The target is a bacterial PhoU domain-containing protein.

Target sequence: MDPVTLETTIKVHLKEIRERLDHAASIARAAQTCAHTGDIEKGVEIALDIEQLIYEVNTLLNAASLVNRISKT

Starting nanobody, numbered sequentially along the chain: QVQLVESGGALVQPGGSLRLSCAASGFTVSKNAVRWYRQAPGKEREWVATIFWFIGRTAYEDSVKGRFTISRDDARNTVYLQMNSLKPEDTAVYYCAKLVYDPATKEVYFSWGQGTQVTVSS

Structure prediction before any mutation:
Amino acid sequence: MDPVTLETTIKVHLKEIRERLDHAASIARAAQTCAHTGDIEKGVEIALDIEQLIYEVNTLLNAASLVNRISKT
Amino acid sequence: QVQLVESGGALVQPGGSLRLSCAASGFTVSKNAVRWYRQAPGKEREWVATIFWFIGRTAYEDSVKGRFTISRDDARNTVYLQMNSLKPEDTAVYYCAKLVYDPATKEVYFSWGQGTQVTVSS
Repeated sequence: MDPVTLETTIKVHLKEIRERLDHAASIARAAQTCAHTGDIEKGVEIALDIEQLIYEVNTLLNAASLVNRISKT
Repeated sequence: QVQLVESGGALVQPGGSLRLSCAASGFTVSKNAVRWYRQAPGKEREWVATIFWFIGRTAYEDSVKGRFTISRDDARNTVYLQMNSLKPEDTAVYYCAKLVYDPATKEVYFSWGQGTQVTVSS
């Protein structure tokens, strides 16, 4: 795989990571608002959606790290 | 466009069983949490069950645990609610729902189906 393609792949991974973290932050704010207004159980239930996003971020980080190692060889 | 279409609501006797379906489009059920809510006459919408990411994590409201089972069929992009040992208190309009994220506004909101009526009566 040529160096330009490897670099572009890493840039896409980093963008995908940032997008998922933005999404998770928005969920966290909605959950916090629910808890603040006394609806604690709803806040926690909403916040559970964050789990999938964190899993995907971790997967993307591992992929970007691997591609970055390849690009140095 | 996220869309959710519920079906399978019916009149059933106490102790009976019913399976609800939620056909999804605009997203994949294997990569997104899907929820069932219900609204009984004169009450607010209340959470019933959630199925999370495809590794099978599920959660239930206490009064339905052991009686209701949420599941999904990835090939049909459909979520199910199997309801057993039905009681008159389970009478409600049942909705499926997805929490939707708008990256432009950074806001989240629920997308709802139109609902399906379940009536448990002698």

All structures and binding outcomes described here were computed predictions, not measurements.

The first mutant had glutamine in place of Ile55, and its predicted affinity stayed level with that of the starting template. Neither side chain made lasting contact with the target from this CDR2 position, and the template was kept.

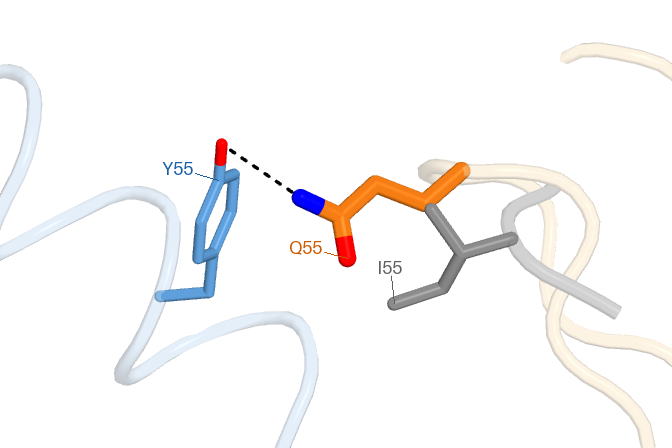
Glutamine in place of Ile55 near target Tyr55, with the old side chain gray, the new one orange and the target blue. Only one of the repeated predictions is pictured each time, with dashes for its possible hydrogen bonds; a bond that most other predictions lack is treated as absent in the text.

Carrying tryptophan in place of Phe52, phenylalanine in place of Trp53 and glutamine in place of Ile55, the binder improved in predicted binding. Phe52 had touched only target Leu48, whereas Trp52 also lay against target Glu45 and Asp49 and hydrogen-bonded to the latter. Position 53 still met target Gln52, and binder Phe54 gained contact with target Glu51. The larger ring and its hydrogen-bond donor plausibly helped, although that substitution was not isolated. This mutant became the template.

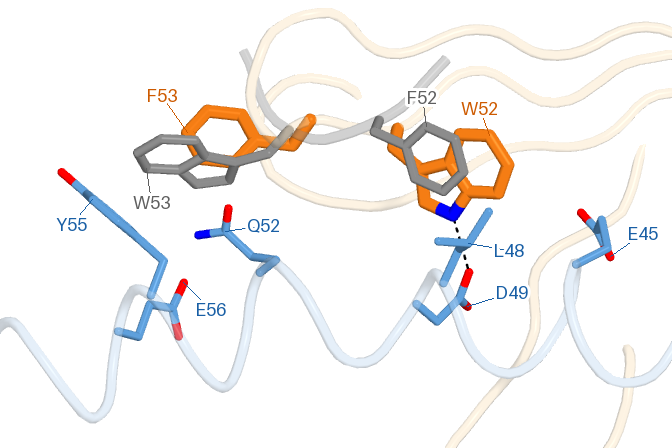
Tryptophan in place of Phe52 and phenylalanine in place of Trp53, with target Glu45, Leu48, Asp49 and Gln52.

Phenylalanine in place of Arg35, aspartate in place of Glu107 and threonine in place of Val108 were together expected to weaken binding greatly. No reliable binding arrangement emerged. In the template, Arg35 of CDR1 formed salt bridges with target Glu45 and Asp49, which phenylalanine cannot do, but the two CDR3 substitutions may have contributed.

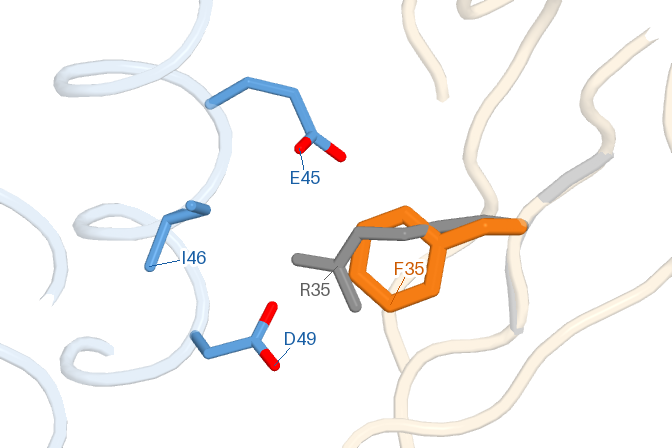
Phenylalanine in place of Arg35, overlaid on the template's pose beside target Glu45, Ile46 and Asp49.

With asparagine in place of both Arg35 and Trp52, and histidine in place of Phe53, modelled binding came out far weaker than the template's. The binder could not be placed with confidence. Two short, neutral amides were probably poor replacements for the charge and broad ring that had faced target Glu45 and Asp49.

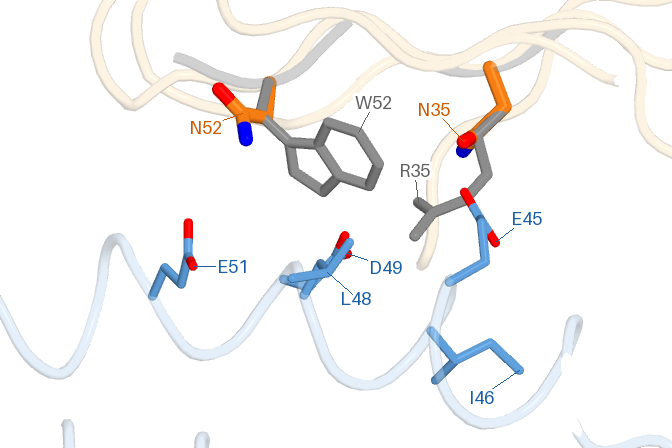
Asparagine in place of Arg35 and Trp52, overlaid on the template's pose beside target Glu45, Leu48 and Asp49.

For the mutant with arginine in place of Phe54 and histidine in place of both Arg57 and Tyr101, predicted affinity fell. Arg54 took over the salt bridge to target Glu51 from position 57, at the cost of Phe54's packing against target Glu51, Gln52 and Tyr55. In CDR3, His101 still reached target His23 and Ser26, but Lys106 lost its salt bridge to target Asp22. The losses apparently outweighed the gains.

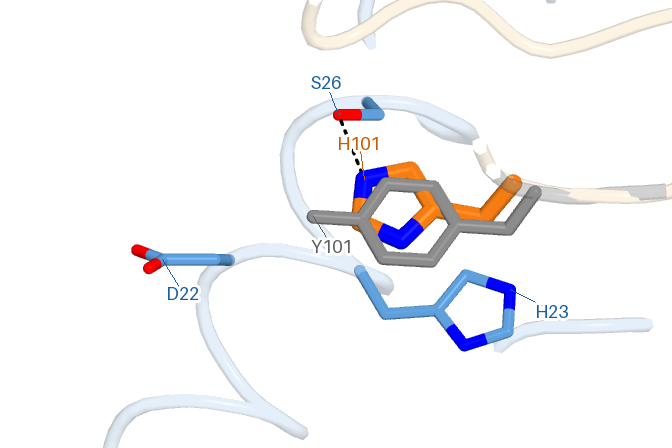
Histidine in place of Tyr101, with target Asp22, His23 and Ser26.

Carrying isoleucine in place of both Arg35 and Val108, and methionine in place of Phe54, the binder was severely impaired in predicted binding. There was no trustworthy complex to inspect. Removing the positive charge at position 35 was again a likely cause, though not separable from the other substitutions.

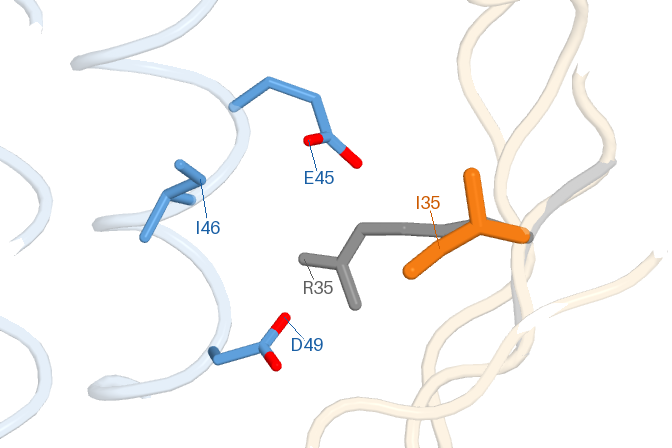
Isoleucine in place of Arg35, overlaid on the template's pose beside target Glu45, Ile46 and Asp49.

Aspartate in place of Arg57 and glutamine in place of Lys106 were expected to weaken binding. Asp57 set a negative charge beside target Glu51, where there had been a salt bridge. Gln106 preserved the backbone hydrogen bonds to target Ser26 and Arg29 but gave up the ion pair with target Asp22. Both substitutions probably suited this acidic surface less well.

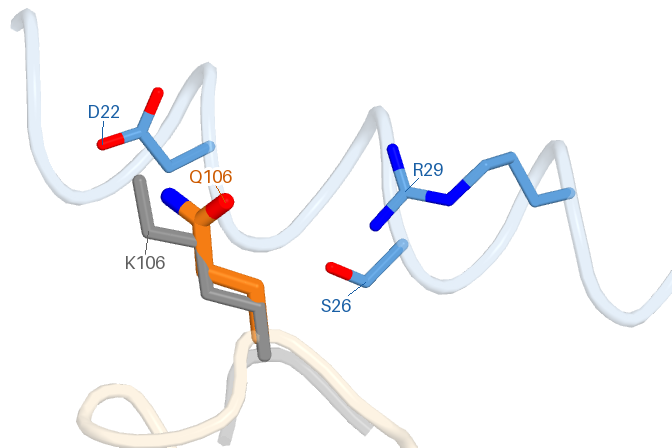
Glutamine in place of Lys106, with target Asp22, Ser26 and Arg29.

With glutamine in place of Thr50, computed binding came out weaker. The CDR2 threonine had hydrogen-bonded to target Glu45. Glutamine instead leaned on target Leu48, and binder Trp52 lost its hold on target Asp49, suggesting that the longer side chain also disturbed its neighbour.

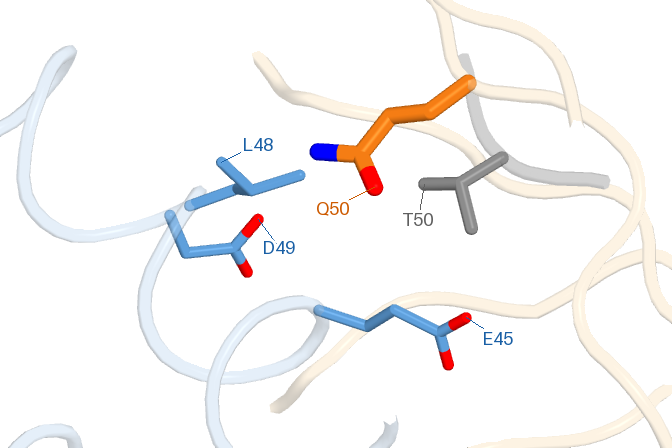
Glutamine in place of Thr50, with target Glu45, Leu48 and Asp49.

For the mutant with tyrosine in place of Ala33, predicted affinity fell sharply. The CDR1 alanine had only grazed target Asp49, while tyrosine pressed against target Leu48, Asp49 and Gln52. However, binder Trp52 and Phe54 lost contact with target Asp49 and Glu51, respectively. The added ring seemed to crowd out more useful interactions.

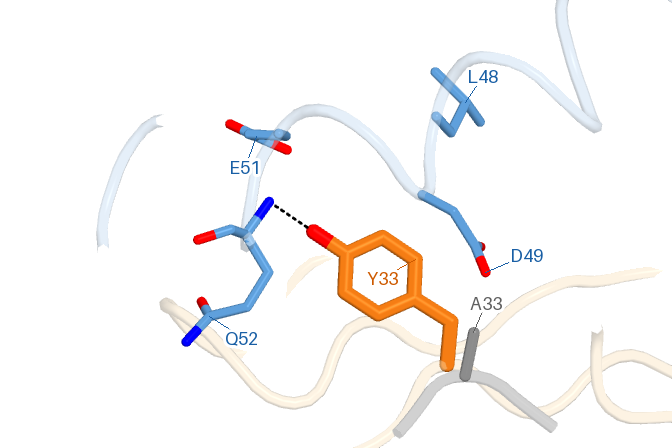
Tyrosine in place of Ala33, with target Leu48, Asp49, Glu51 and Gln52.

Carrying isoleucine in place of Phe53 and lysine in place of Arg57, the binder improved in modelled binding. Ile53 maintained the packing against target Gln52, Lys57 retained the salt bridge to target Glu51, and binder Tyr101 picked up contact with target Asp22. Such similar contacts did not readily explain the gain. Both substitutions entered the template.

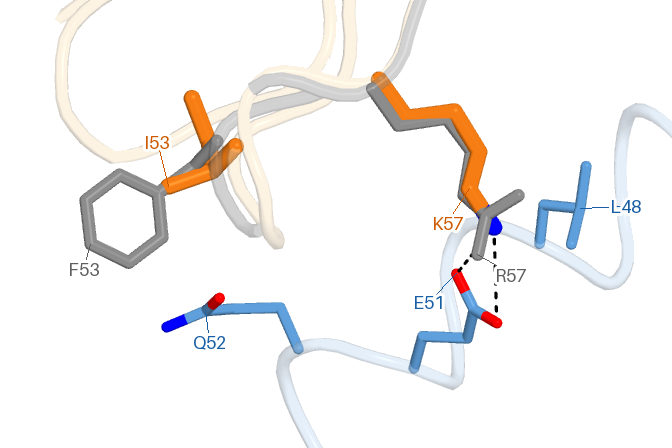
Isoleucine in place of Phe53 and lysine in place of Arg57, with target Leu48, Glu51 and Gln52.

Isoleucine in place of Thr50 and valine in place of Ile53 were expected to weaken binding severely. Val53 still touched target Gln52, but Ile50, lacking a hydroxyl, exchanged the hydrogen bond to target Glu45 for contact with target Leu48. Binder Trp52 lost contact with target Glu45 and Asp49. New interactions, including a hydrogen bond from binder Tyr37 to target Glu45, apparently did not compensate.

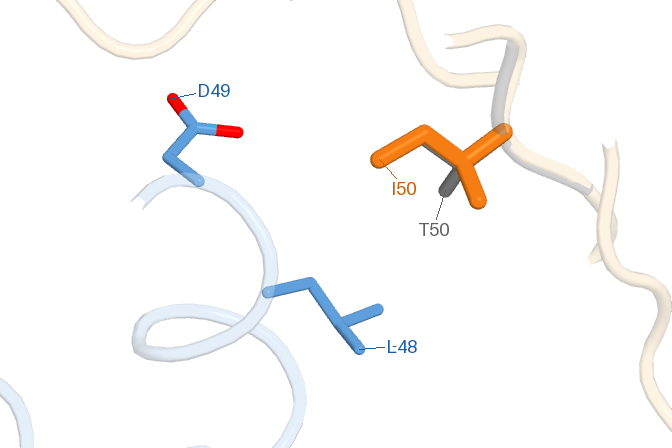
Isoleucine in place of Thr50 beside target Leu48 and Asp49, with the template overlaid on the mutant's pose.

With proline in place of Trp52, predicted binding came out far weaker. Proline retained none of the ring's contacts with target Glu45, Leu48 and Asp49, and binder Lys57 lost its salt bridge to target Glu51. Besides removing a large surface, proline may have distorted CDR2.

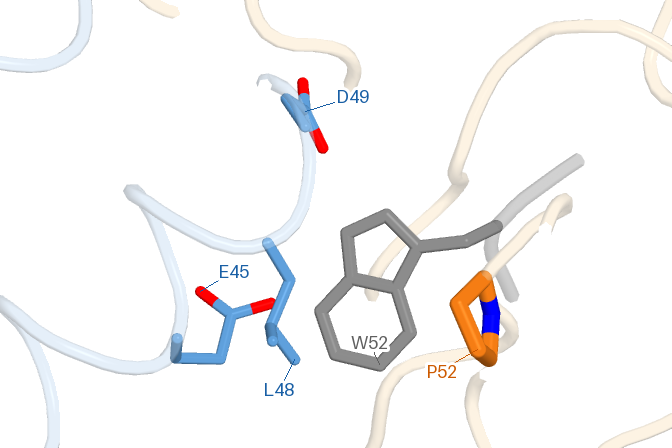
Proline in place of Trp52, with target Glu45, Leu48 and Asp49.

For the mutant with histidine in place of Thr50, phenylalanine in place of Trp52 and arginine in place of Tyr101, computed affinity fell steeply. His50 still hydrogen-bonded to target Glu45, but Phe52 did not engage target Asp49, and Arg101 touched target His23 and Ser26 without pairing with Asp22. Binder Phe54 also lost its packing against target Glu51 and Gln52, as did binder Leu99 against target Ile27. No single substitution could be blamed.

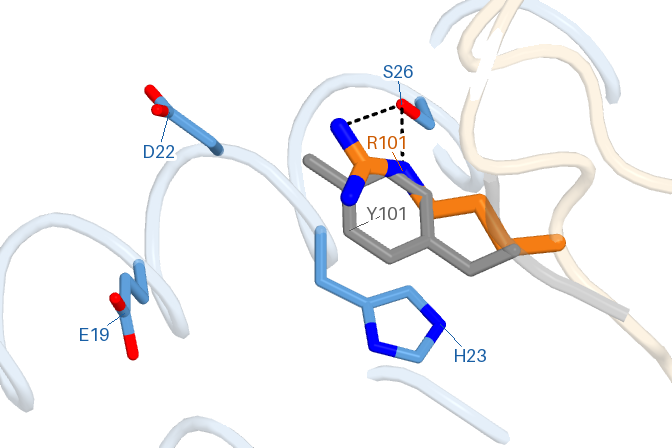
Arginine in place of Tyr101, with target Glu19, Asp22, His23 and Ser26.

Carrying arginine in place of Lys57, the binder was essentially unchanged in predicted binding. Arginine kept the salt bridge to target Glu51 and added contact with target Leu48. Either positive side chain seemed adequate, which pointed to Ile53 as the source of the earlier gain. The template retained lysine.

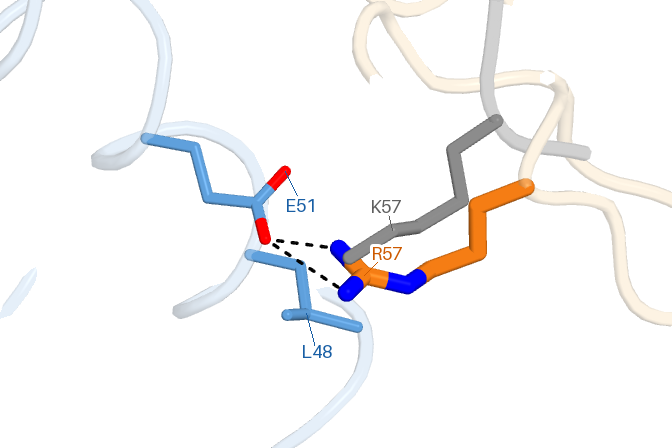
Arginine in place of Lys57, with target Leu48 and Glu51.

Glycine in place of both Ala33 and Lys106 was expected to weaken binding. Position 33 lost its light touch on target Asp49. Gly106 kept the backbone hydrogen bonds to target Ser26 and Arg29 but had no side chain to pair with target Asp22. The missing salt bridge or greater loop flexibility could have been responsible.

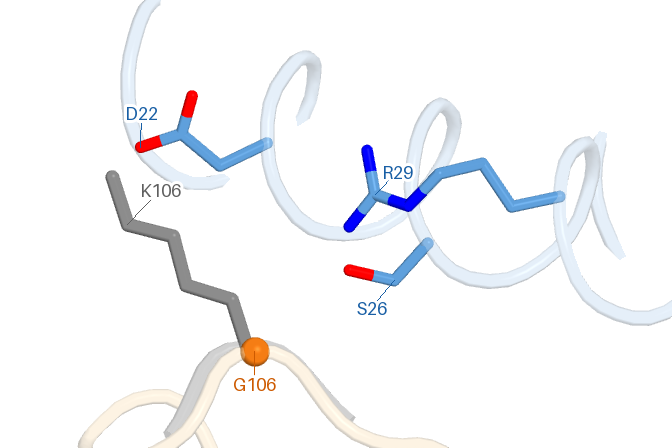
Glycine in place of Lys106, with target Asp22, Ser26 and Arg29.

With glycine in place of Arg35 and leucine in place of both Phe54 and Val108, modelled binding came out far weaker. Like every other mutant lacking Arg35, this one had no dependable placement on the target. That pattern implicated the arginine's salt bridges, although leucine may also have fitted poorly where Val108 had met target Ser26 and Ile27.

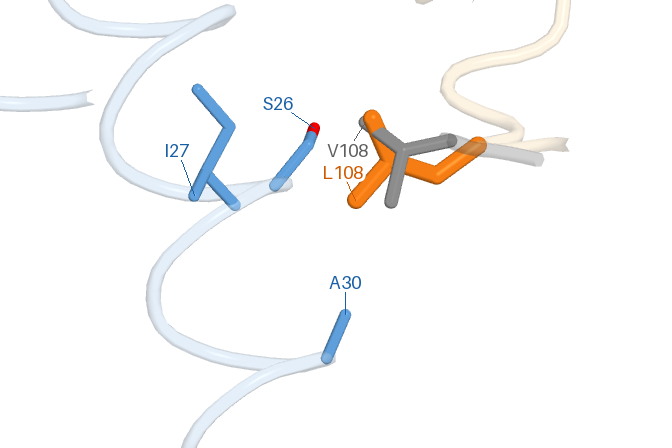
Leucine in place of Val108, overlaid on the template's pose beside target Ser26, Ile27 and Ala30.

For the mutant with arginine in place of Trp52, predicted affinity rose. Arginine still lay against target Leu48, but formed salt bridges with target Glu45 and Asp49 where tryptophan had offered packing and a hydrogen bond. It also took over binder Arg35's hydrogen bond to the backbone of target Glu45, while framework Trp47 gained a hydrogen bond to that glutamate. A long side chain with a charged tip appeared well suited to a leucine flanked by acids. This mutant became the template.

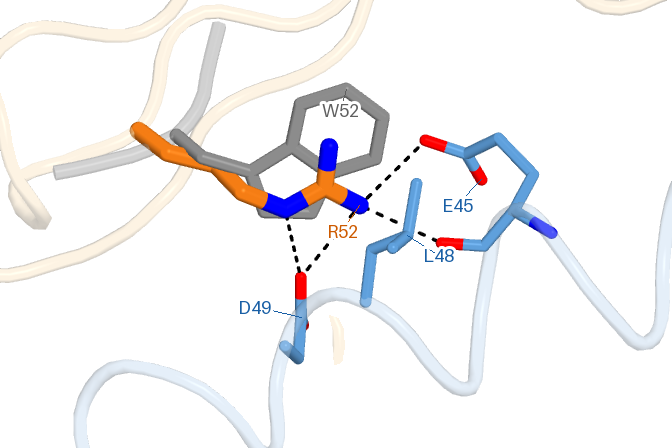
Arginine in place of Trp52, with target Glu45, Leu48 and Asp49.

Asparagine in place of Glu107 was expected to leave binding about as it was. Both side chains merely brushed target Ser26, so the charge at this CDR3 position probably mattered little. The substitution was not kept.

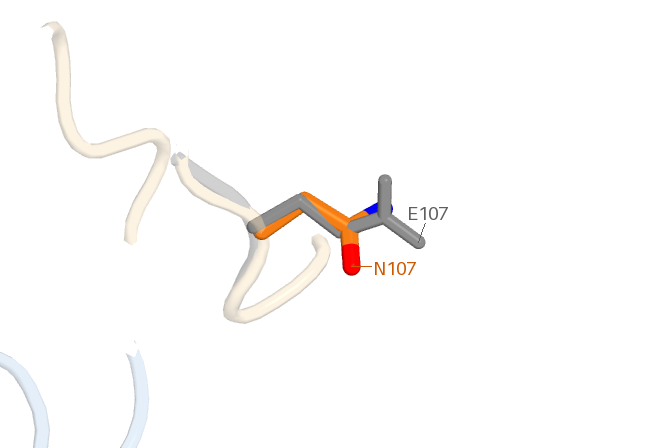
Asparagine in place of Glu107, with no target residue close enough to be drawn.

With glutamate in place of Thr50, lysine in place of Arg52 and arginine in place of Phe54, predicted binding came out far weaker. No convincing complex was obtained. Glu50 would have put a negative charge near target Glu45, lysine may not have reproduced Arg52's network of bonds, and the aromatic ring that had met target Tyr55 was gone.

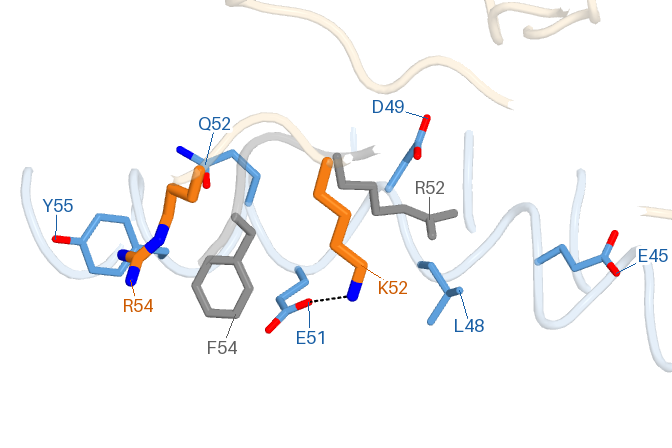
Lysine in place of Arg52 and arginine in place of Phe54, with target Glu45, Asp49, Glu51 and Tyr55.

The best design overall had arginine in place of Phe52, isoleucine in place of Trp53, glutamine in place of Ile55 and lysine in place of Arg57. It was predicted to bind far better than the starting nanobody, with moderate confidence in the modelled interface.

Final sequence: QVQLVESGGALVQPGGSLRLSCAASGFTVSKNAVRWYRQAPGKEREWVATIRIFQGKTAYEDSVKGRFTISRDDARNTVYLQMNSLKPEDTAVYYCAKLVYDPATKEVYFSWGQGTQVTVSS

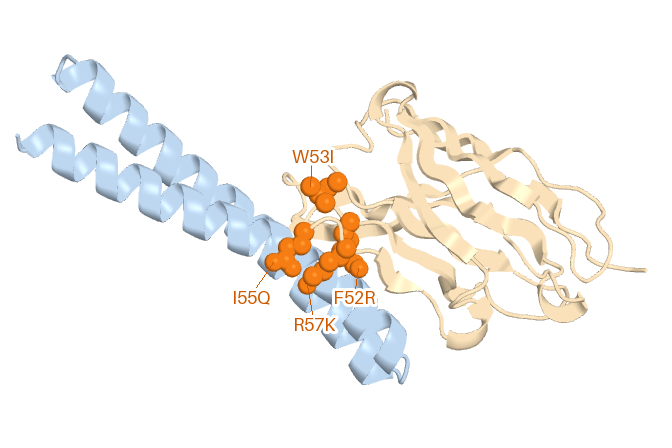
The final complex, with the target pale blue, the binder pale orange and the side chains that differ from the start as orange spheres.

The predictions favored positive charges facing the target's acidic helical surface: binder Arg35 and Arg52 against target Glu45 and Asp49, lysine or arginine at 57 against target Glu51, and Lys106 against target Asp22. Around these, they favored a small hydrogen-bonding threonine at 50, isoleucine at 53 and phenylalanine at 54. In CDR3, Leu99, Tyr101, Val108 and Phe110 supplied packing against target His23, Ser26, Ile27 and Ile46, although none was varied alone. Binder positions 55 and 107 tolerated the substitutions tried. The predictions argued against removing Arg35, placing acids at 50 or 57, adding bulk at 33 or 50, and putting proline at 52, with the first two cautions resting only on combined substitutions.